Client: The target is the minor tail protein: MSTVYLILNETTFIGTDQVTTEPVEVYDNLQGAMDWIHDLAQDNDVLVEDDANSVYIPPAEGIETDEYYIIEMELKS

The starting nanobody, numbered sequentially along the chain, is: QVQLQESGGGLVQAGGSLRLSCAASGIISSRRRYAWYRQTPGKQRERIAIIVSGDDTVYVDSVKGRFTISRDDAKNTMYLQMNSLIPEDTAVYYCNLKQNSDLQREEFWGRGTQVTVSS

Modelled complex:
Amino acid sequence: MSTVYLILNETTFIGTDQVTTEPVEVYDNLQGAMDWIHDLAQDNDVLVEDDANSVYIPPAEGIETDEYYIIEMELKS
Amino acid sequence: QVQLQESGGGLVQAGGSLRLSCAASGIISSRRRYAWYRQTPGKQRERIAIIVSGDDTVYVDSVKGRFTISRDDAKNTMYLQMNSLIPEDTAVYYCNLKQNSDLQREEFWGRGTQVTVSS
Repeated sequence: MSTVYLILNETTFIGTDQVTTEPVEVYDNLQGAMDWIHDLAQDNDVLVEDDANSVYIPPAEGIETDEYYIIEMELKS
Repeated sequence: QVQLQESGGGLVQAGGSLRLSCAASGIISSRRRYAWYRQTPGKQRERIAIIVSGDDTVYVDSVKGRFTISRDDAKNTMYLQMNSLIPEDTAVYYCNLKQNSDLQREEFWGRGTQVTVSS
């Protein structure tokens, strides 16, 4: 049994129920996934707490919200 | 478990104002997103206002300039100030909370509150 940490990007759109969720990265350790989230926040000038496991970044035109977050999953063998 | 409770709905004359509240209880992340939805009979529920971390807000065009979403994180409560109400605003209003807590994705809904705008 192995634990993996998946980074997902969830996007919502103005004026619609449409939601997209896409996988972005997978890590075998939490710190790797956290570092990725924190680097993204820094690249977009978003301040987050050291223990933040998600971030909203400024959305492009037509996008309502643009979020990246970490979920924990078990890798079955 | 997070529980959400709306209050402040009721009957109001066109041109009037109402303020809705949504009190949240339970384990709530600092990175939560709140939204207000509304639903009229025979139509799909629509998302009309969102407030995310950092207090950024988004509104649909039909309410922009008339409605204001806000939050008070110390009270785990969000609000919808509704001004210049028109009969088309008549609906059941639902509060919604989405969060990433303990590396799990969670979404919660209130039971809804009726807003009726008479002409």

Consultant: Every structure and every effect on binding here comes from computation, not experiment.

Client: Is the nanobody mutant Val52Phe/Ser53Pro/Val58Asp/Asp102Ala likely to gain or lose affinity?

Consultant: Likely to lose a great deal, and no reliable binding mode emerges. In CDR2, Val52 originally rests against target Tyr56 and Val58 against target Glu64. Added bulk at the first or charge repulsion at the second could be responsible.

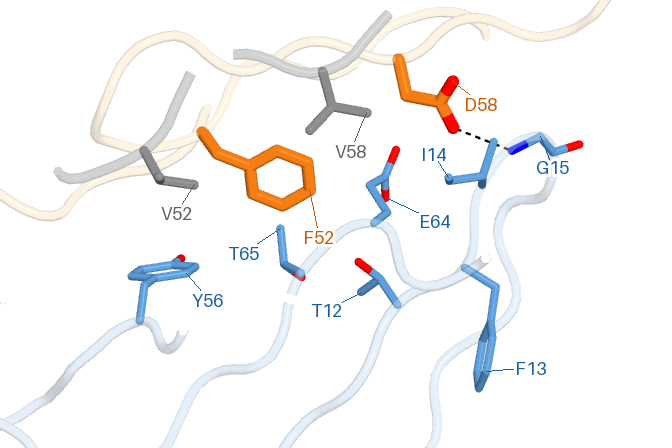
Val52Phe and Val58Asp near target Tyr56, Glu64 and Thr65, with old side chains gray, new ones orange and target residues blue. Each close-up shows one of several predicted models, with close polar atoms joined by dashes; some don't hold up in repeat predictions, and the text doesn't count them.

Client: Would Ile28Thr be preferred over the parent sequence?

Consultant: No, the parent is predicted to bind better. Neither side chain at this CDR1 position steadily touches the target. Binder Arg31 packs against target Glu49 while binder Asn100 loses its hydrogen bond to target Asn53, so the effect seems indirect.

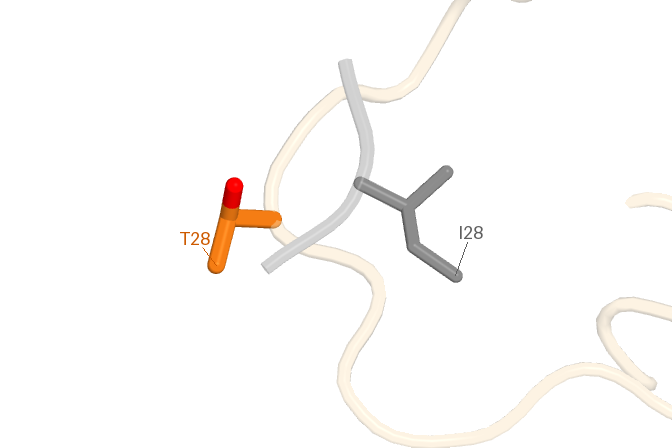
Ile28Thr, with no target residue close enough to draw.

Client: How does predicted affinity change with Val58Arg?

Consultant: It falls sharply, and the placement becomes uncertain. Arginine might seem a natural partner for target Glu64, but binder Arg47 already forms that salt bridge. A second long, positive side chain may crowd the site.

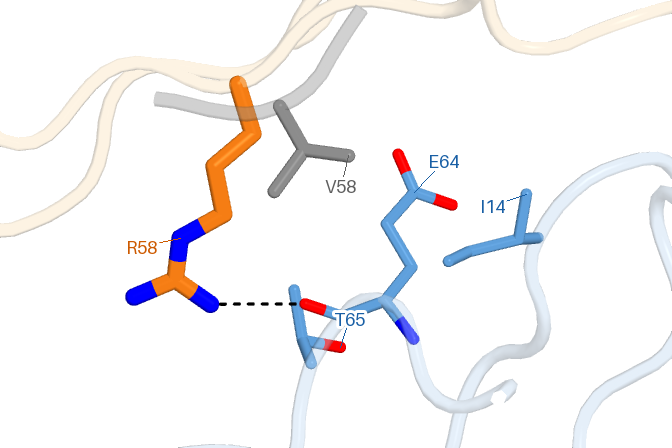
Val58Arg beside target Ile14, Glu64 and Thr65.

Client: Should I expect a gain or a loss from Arg31Ile/Arg33Val/Val58His/Leu103Ile?

Consultant: Expect a large loss, with no dependable pose. Binder Arg31 can no longer form its salt bridge to target Glu49, and Arg33 gives up the long side chain lying against target Tyr56. In CDR3, isoleucine may also fit poorly where leucine nestles among target Tyr5, Leu30 and Ile70.

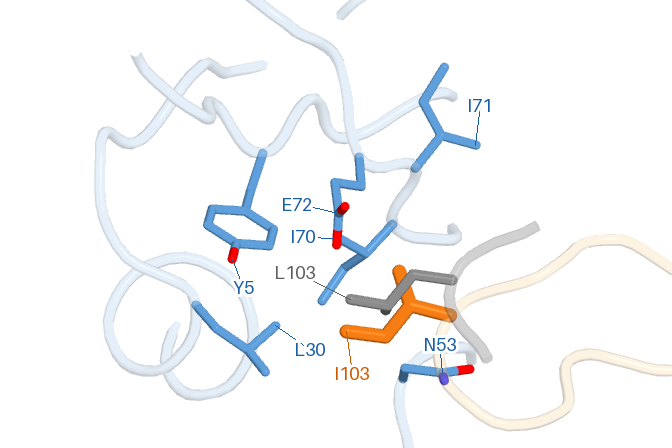
Leu103Ile among target Tyr5, Leu30, Asn53 and Ile70.

Client: Would Val58His alone beat the parent sequence?

Consultant: No, they are predicted to bind about equally. Histidine keeps the packing on target Glu64 and adds a hydrogen bond to its backbone, without a clear benefit. The parent stays, and the previous loss probably involves the other substitutions.

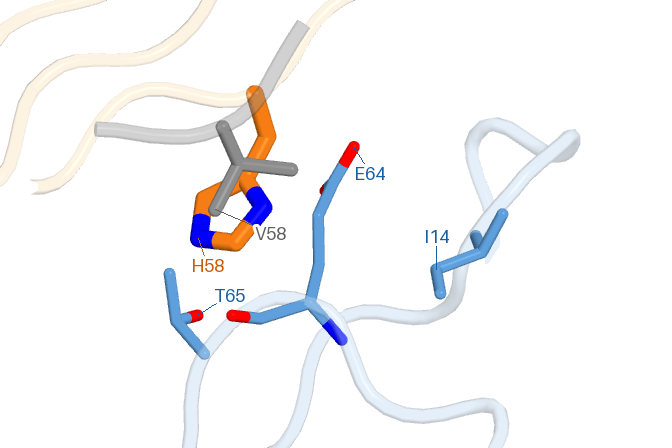
Val58His beside target Ile14, Glu64 and Thr65.

Client: What happens to predicted affinity with Val52Phe/Val58Asp/Ser101Val/Glu106Leu?

Consultant: It drops steeply, and the complex is not convincingly modelled. Binder Ser101 and Glu106 have no steady target contacts to lose, so suspicion falls again on the ring near target Tyr56 and the acid near target Glu64.

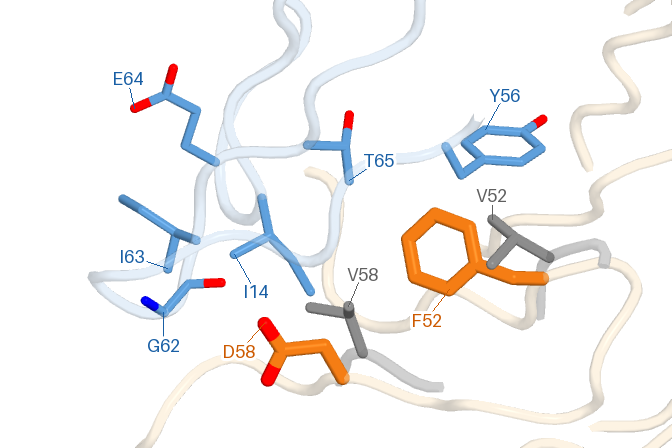
Val52Phe and Val58Asp near target Ile14, Tyr56 and Glu64.

Client: Is Arg33Lys/Val52Phe/Val58Ile/Asn100Arg likely to strengthen or weaken binding?

Consultant: Likely to weaken it greatly, leaving no trustworthy pose. Two binder residues lying against target Tyr56 change at once, and Asn100 gives up hydrogen bonds to target Asn53 and the Ile70 backbone. No single substitution can be blamed.

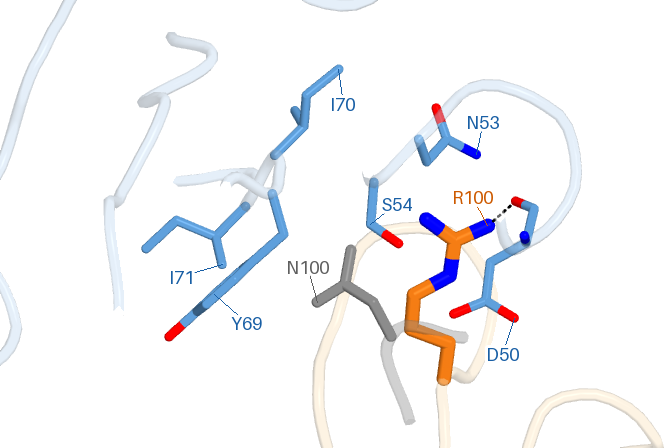
Asn100Arg near target Asn53, Ser54, Tyr69 and Ile70.

Client: Would you favor Ile50Ser/Val52Tyr/Val58Asn/Arg105Tyr over the parent?

Consultant: No, the parent is predicted to bind far better, and the mutant's placement is unclear. Tyrosine cannot replace the salt bridges from binder Arg105 to target Glu10 and Glu67. Three CDR2 contacts with target Tyr56, Glu64 and Thr65 are altered too.

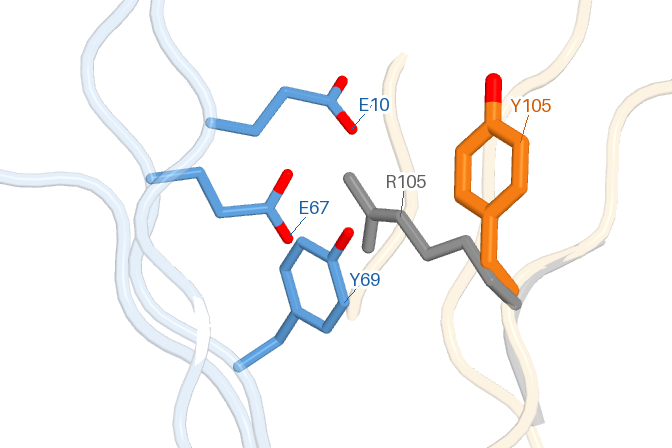
Arg105Tyr laid onto the earlier pose, near target Glu10, Glu67 and Tyr69.

Client: What is the predicted effect of Arg32Gly/Gly54Thr/Val58Ala/Ser101Ala?

Consultant: Affinity is predicted to rise, making this the new parent sequence. Binder Thr54 reaches target Val46, where glycine has no steady contact, and Val52 gains packing on target Thr65. Gly32 only grazes target Tyr56, Ala58 eases away from target Glu64, and Ala101 remains out of contact. CDR2 may sit better, though the credit cannot be divided.

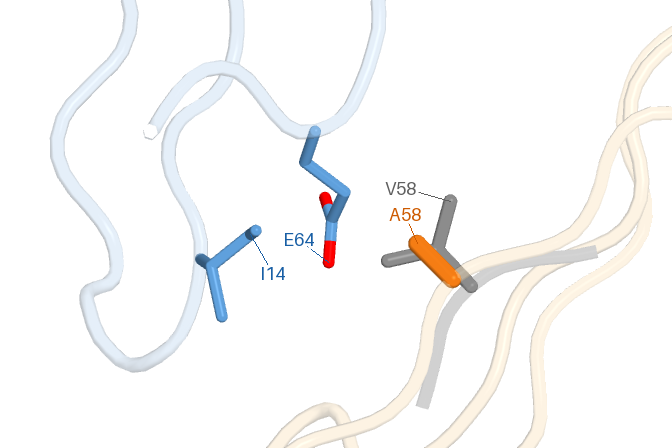
Val58Ala beside target Ile14 and Glu64.

Client: Does Arg33Ile/Val52Phe/Ser53Pro/Ala58Asp probably gain or lose affinity?

Consultant: It probably loses heavily, with no credible binding mode. Binder positions 33, 52 and 53 all touch target Tyr56 in this parent, so that patch is reshaped, and aspartate again lands near target Glu64.

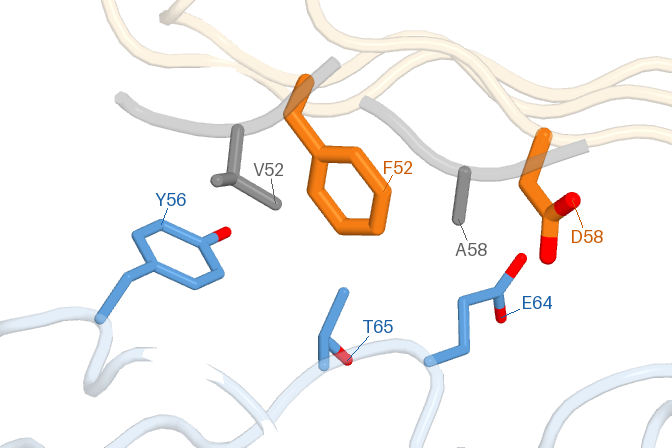
Val52Phe and Ala58Asp near target Tyr56, Glu64 and Thr65.

Client: Would Tyr34Met be preferable to the parent sequence?

Consultant: Yes, it is predicted to bind better and becomes the parent. The contacts do not explain why. Neither side chain at this CDR1 position steadily meets the target, and the binder even loses its packing on target Val46 and, through Val52, on target Thr65.

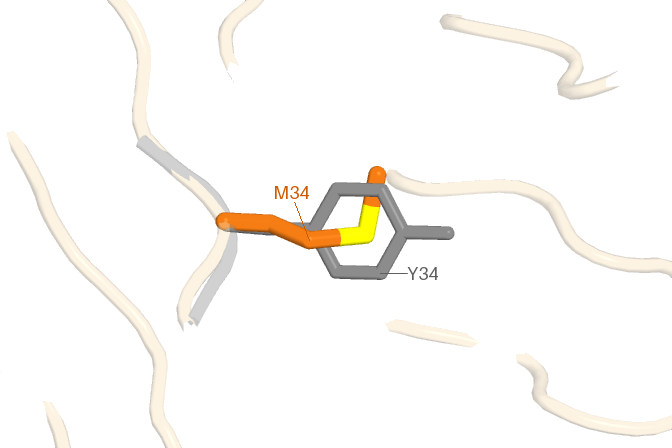
Tyr34Met, with no target residue close enough to draw.

Client: Describe the predicted change from Ile50Ser/Ser53Pro/Asn100Arg/Asp102Asn.

Consultant: Predicted affinity rises, and all four substitutions carry forward. Binder Ser50 adds a hydrogen bond to target Glu64, which isoleucine only packs against, and Pro53 settles on target Tyr56. Arg100 trades asparagine's hydrogen bonds for a salt bridge to target Glu67 and packing on target Ser54, still touching Tyr69. Asn102 just brushes target Asn53. Adding a positive charge and removing a negative one plausibly suits this acidic surface, although binder Lys98 loses its salt bridge to target Glu10.

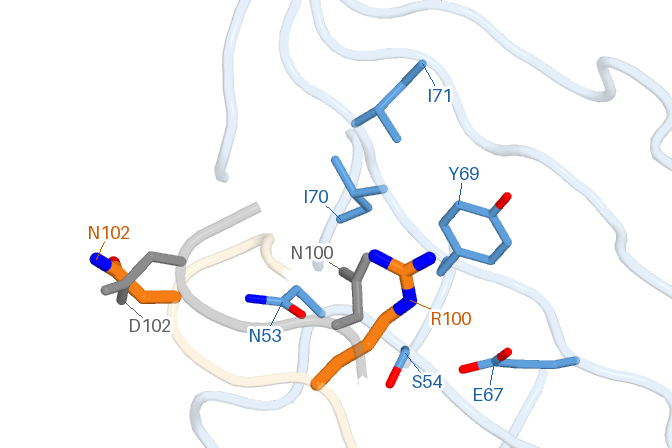
Asn100Arg and Asp102Asn near target Asn53, Ser54, Glu67 and Tyr69.

Client: Is Arg33Thr/Val52Pro/Thr54Gln/Leu103Gln likely to gain or lose?

Consultant: Likely to lose much of its affinity, with no well-defined pose. Binder Arg33 and Val52 normally cover target Tyr56 and Thr65, Thr54 now lies against target Ile57 and Pro58, and Leu103 meets target Leu30 and Ile70. Shorter or more polar replacements may spoil this packing.

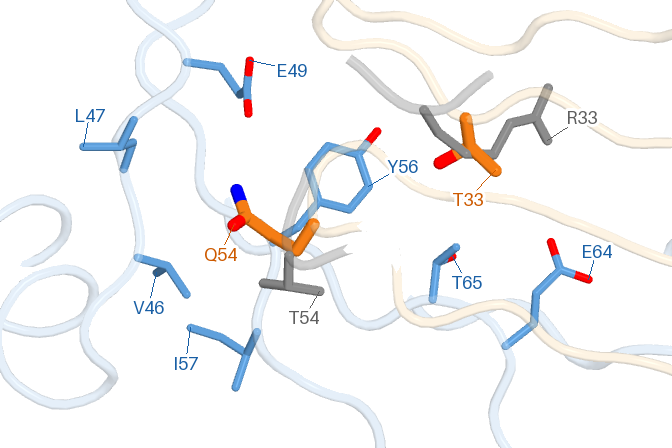
Thr54Gln and Arg33Thr near target Tyr56, Ile57 and Thr65.

Client: Would Arg31Tyr/Arg33Leu/Thr54Tyr/Arg105Gly improve on the parent?

Consultant: No, its predicted binding is far weaker and its placement doubtful. Three binder arginines disappear, including Arg31, paired with target Glu49 and Asp51, and Arg105, paired with target Glu10 and Glu67. Losing that charge complementarity is a plausible cause.

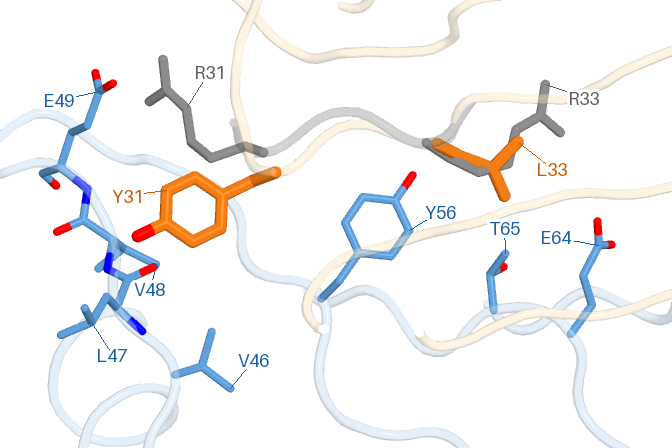
Arg31Tyr and Arg33Leu laid onto the earlier pose, near target Glu49, Tyr56 and Thr65.

Client: Where does predicted affinity go with Val52Phe/Thr54Arg/Ala58Asp/Arg100Asn?

Consultant: Far down, and the pose shifts. Binder Asn100 hydrogen-bonds to the target backbone but gives up the salt bridge to target Glu67. Asp58 loses alanine's contacts with target Ile14 and Glu64. Phe52 still touches target Tyr56 and Thr65, but binder Arg33 no longer does. A new salt bridge from Arg54 to target Glu49 apparently cannot compensate.

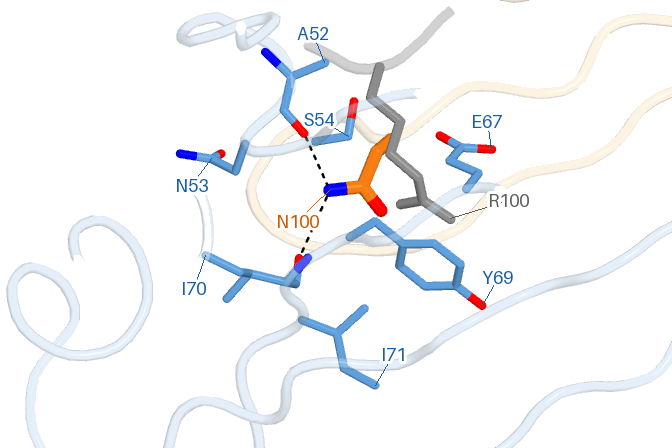
Arg100Asn near target Ala52, Glu67, Tyr69 and Ile70.

Client: Is a gain or a loss more likely for Val52Tyr alone?

Consultant: A large loss is more likely, and no reliable pose remains. Valine fits against target Tyr56 and Thr65, where a ring is probably too bulky. That agrees with the poor predictions for every mutant carrying an aromatic residue here.

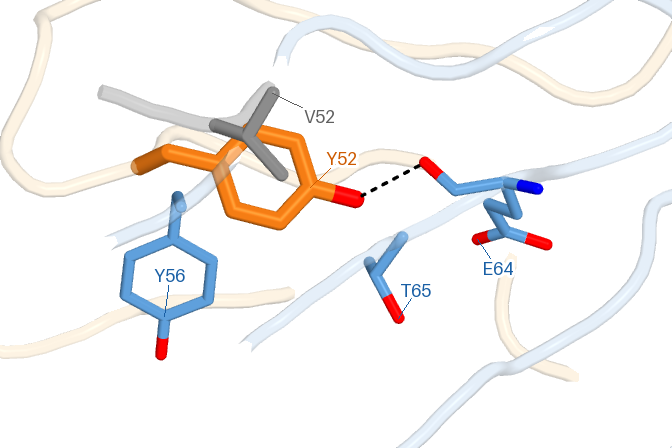
Val52Tyr against target Tyr56, Glu64 and Thr65.

Client: Would Arg100Lys be preferred over the parent sequence?

Consultant: No, the parent is predicted to bind much better. Lysine keeps the salt bridge to target Glu67 and the packing on target Ser54 and Tyr69, and contacts elsewhere change only modestly, so they hardly explain the gap. Arginine's flat, multi-donor guanidinium group may fit in a way that charge alone cannot.

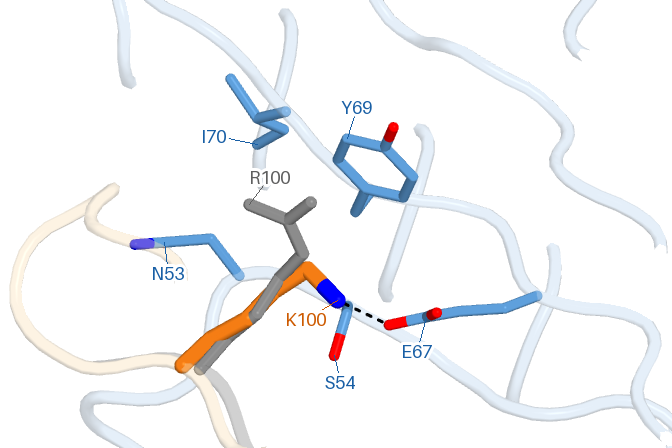
Arg100Lys near target Ser54, Glu67 and Tyr69.

Client: How does Arg31Val/Ser50Tyr/Pro53Leu/Arg100Met affect predicted affinity?

Consultant: It falls a long way, and the nanobody docks differently. Binder Val31 moves to target Tyr5 and Ile70, while Tyr50 and Leu53 leave target Glu64 and Tyr56 and scarcely touch anything. Met100 retains only target Tyr69. Without the salt bridges of both arginines, the original orientation probably loses its anchors.

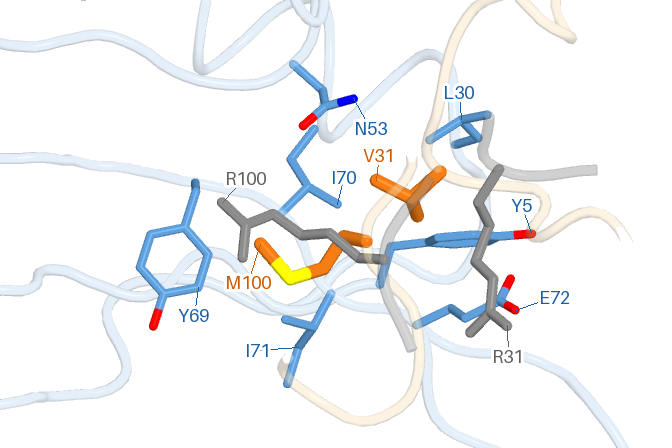
Arg31Val and Arg100Met, with the old binder laid onto the new pose, near target Tyr5, Tyr69 and Ile70.

Client: Which design is best overall?

Consultant: The one carrying Arg32Gly/Tyr34Met/Ile50Ser/Ser53Pro/Gly54Thr/Val58Ala/Asn100Arg/Ser101Ala/Asp102Asn. It has a confidently modelled interface and is predicted to bind far better than the start: QVQLQESGGGLVQAGGSLRLSCAASGIISSRGRMAWYRQTPGKQRERIASIVPTDDTAYVDSVKGRFTISRDDAKNTMYLQMNSLIPEDTAVYYCNLKQRANLQREEFWGRGTQVTVSS

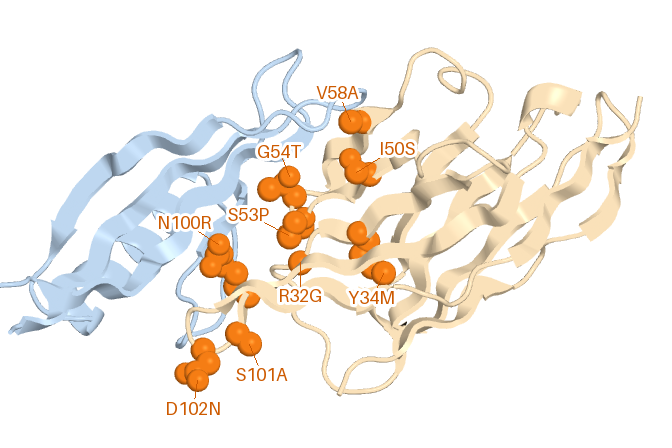
The final complex, with the target pale blue, the binder pale orange and side chains that differ from the start as orange spheres.

Client: What does this target want from a binder?

Consultant: The predictions favor arginines facing its acidic residues: binder Arg31 at target Glu49 and Asp51, Arg47 at Glu64, Arg100 at Glu67, and Arg105 at Glu10 and Glu67. At position 100, even lysine is a poor stand-in.

They also favor compact CDR2 side chains: binder Ser50 hydrogen-bonding to target Glu64, Val52 and Pro53 on target Tyr56, Thr54 on target Ile57 and Pro58, and Ala58 by target Ile14. Binder Arg33 helps cover target Tyr56, and Leu103 supplies hydrophobic packing on target Leu30 and Ile70. Away from the contacts, Met34 and Ile28 are preferred.

The clearest things to avoid are tyrosine at binder position 52, arginine at 58 and threonine at 28. Phenylalanine at 52, aspartate at 58 and removal of the arginines at 31, 33 or 105 also look unfavorable, though they appear only in combined mutants.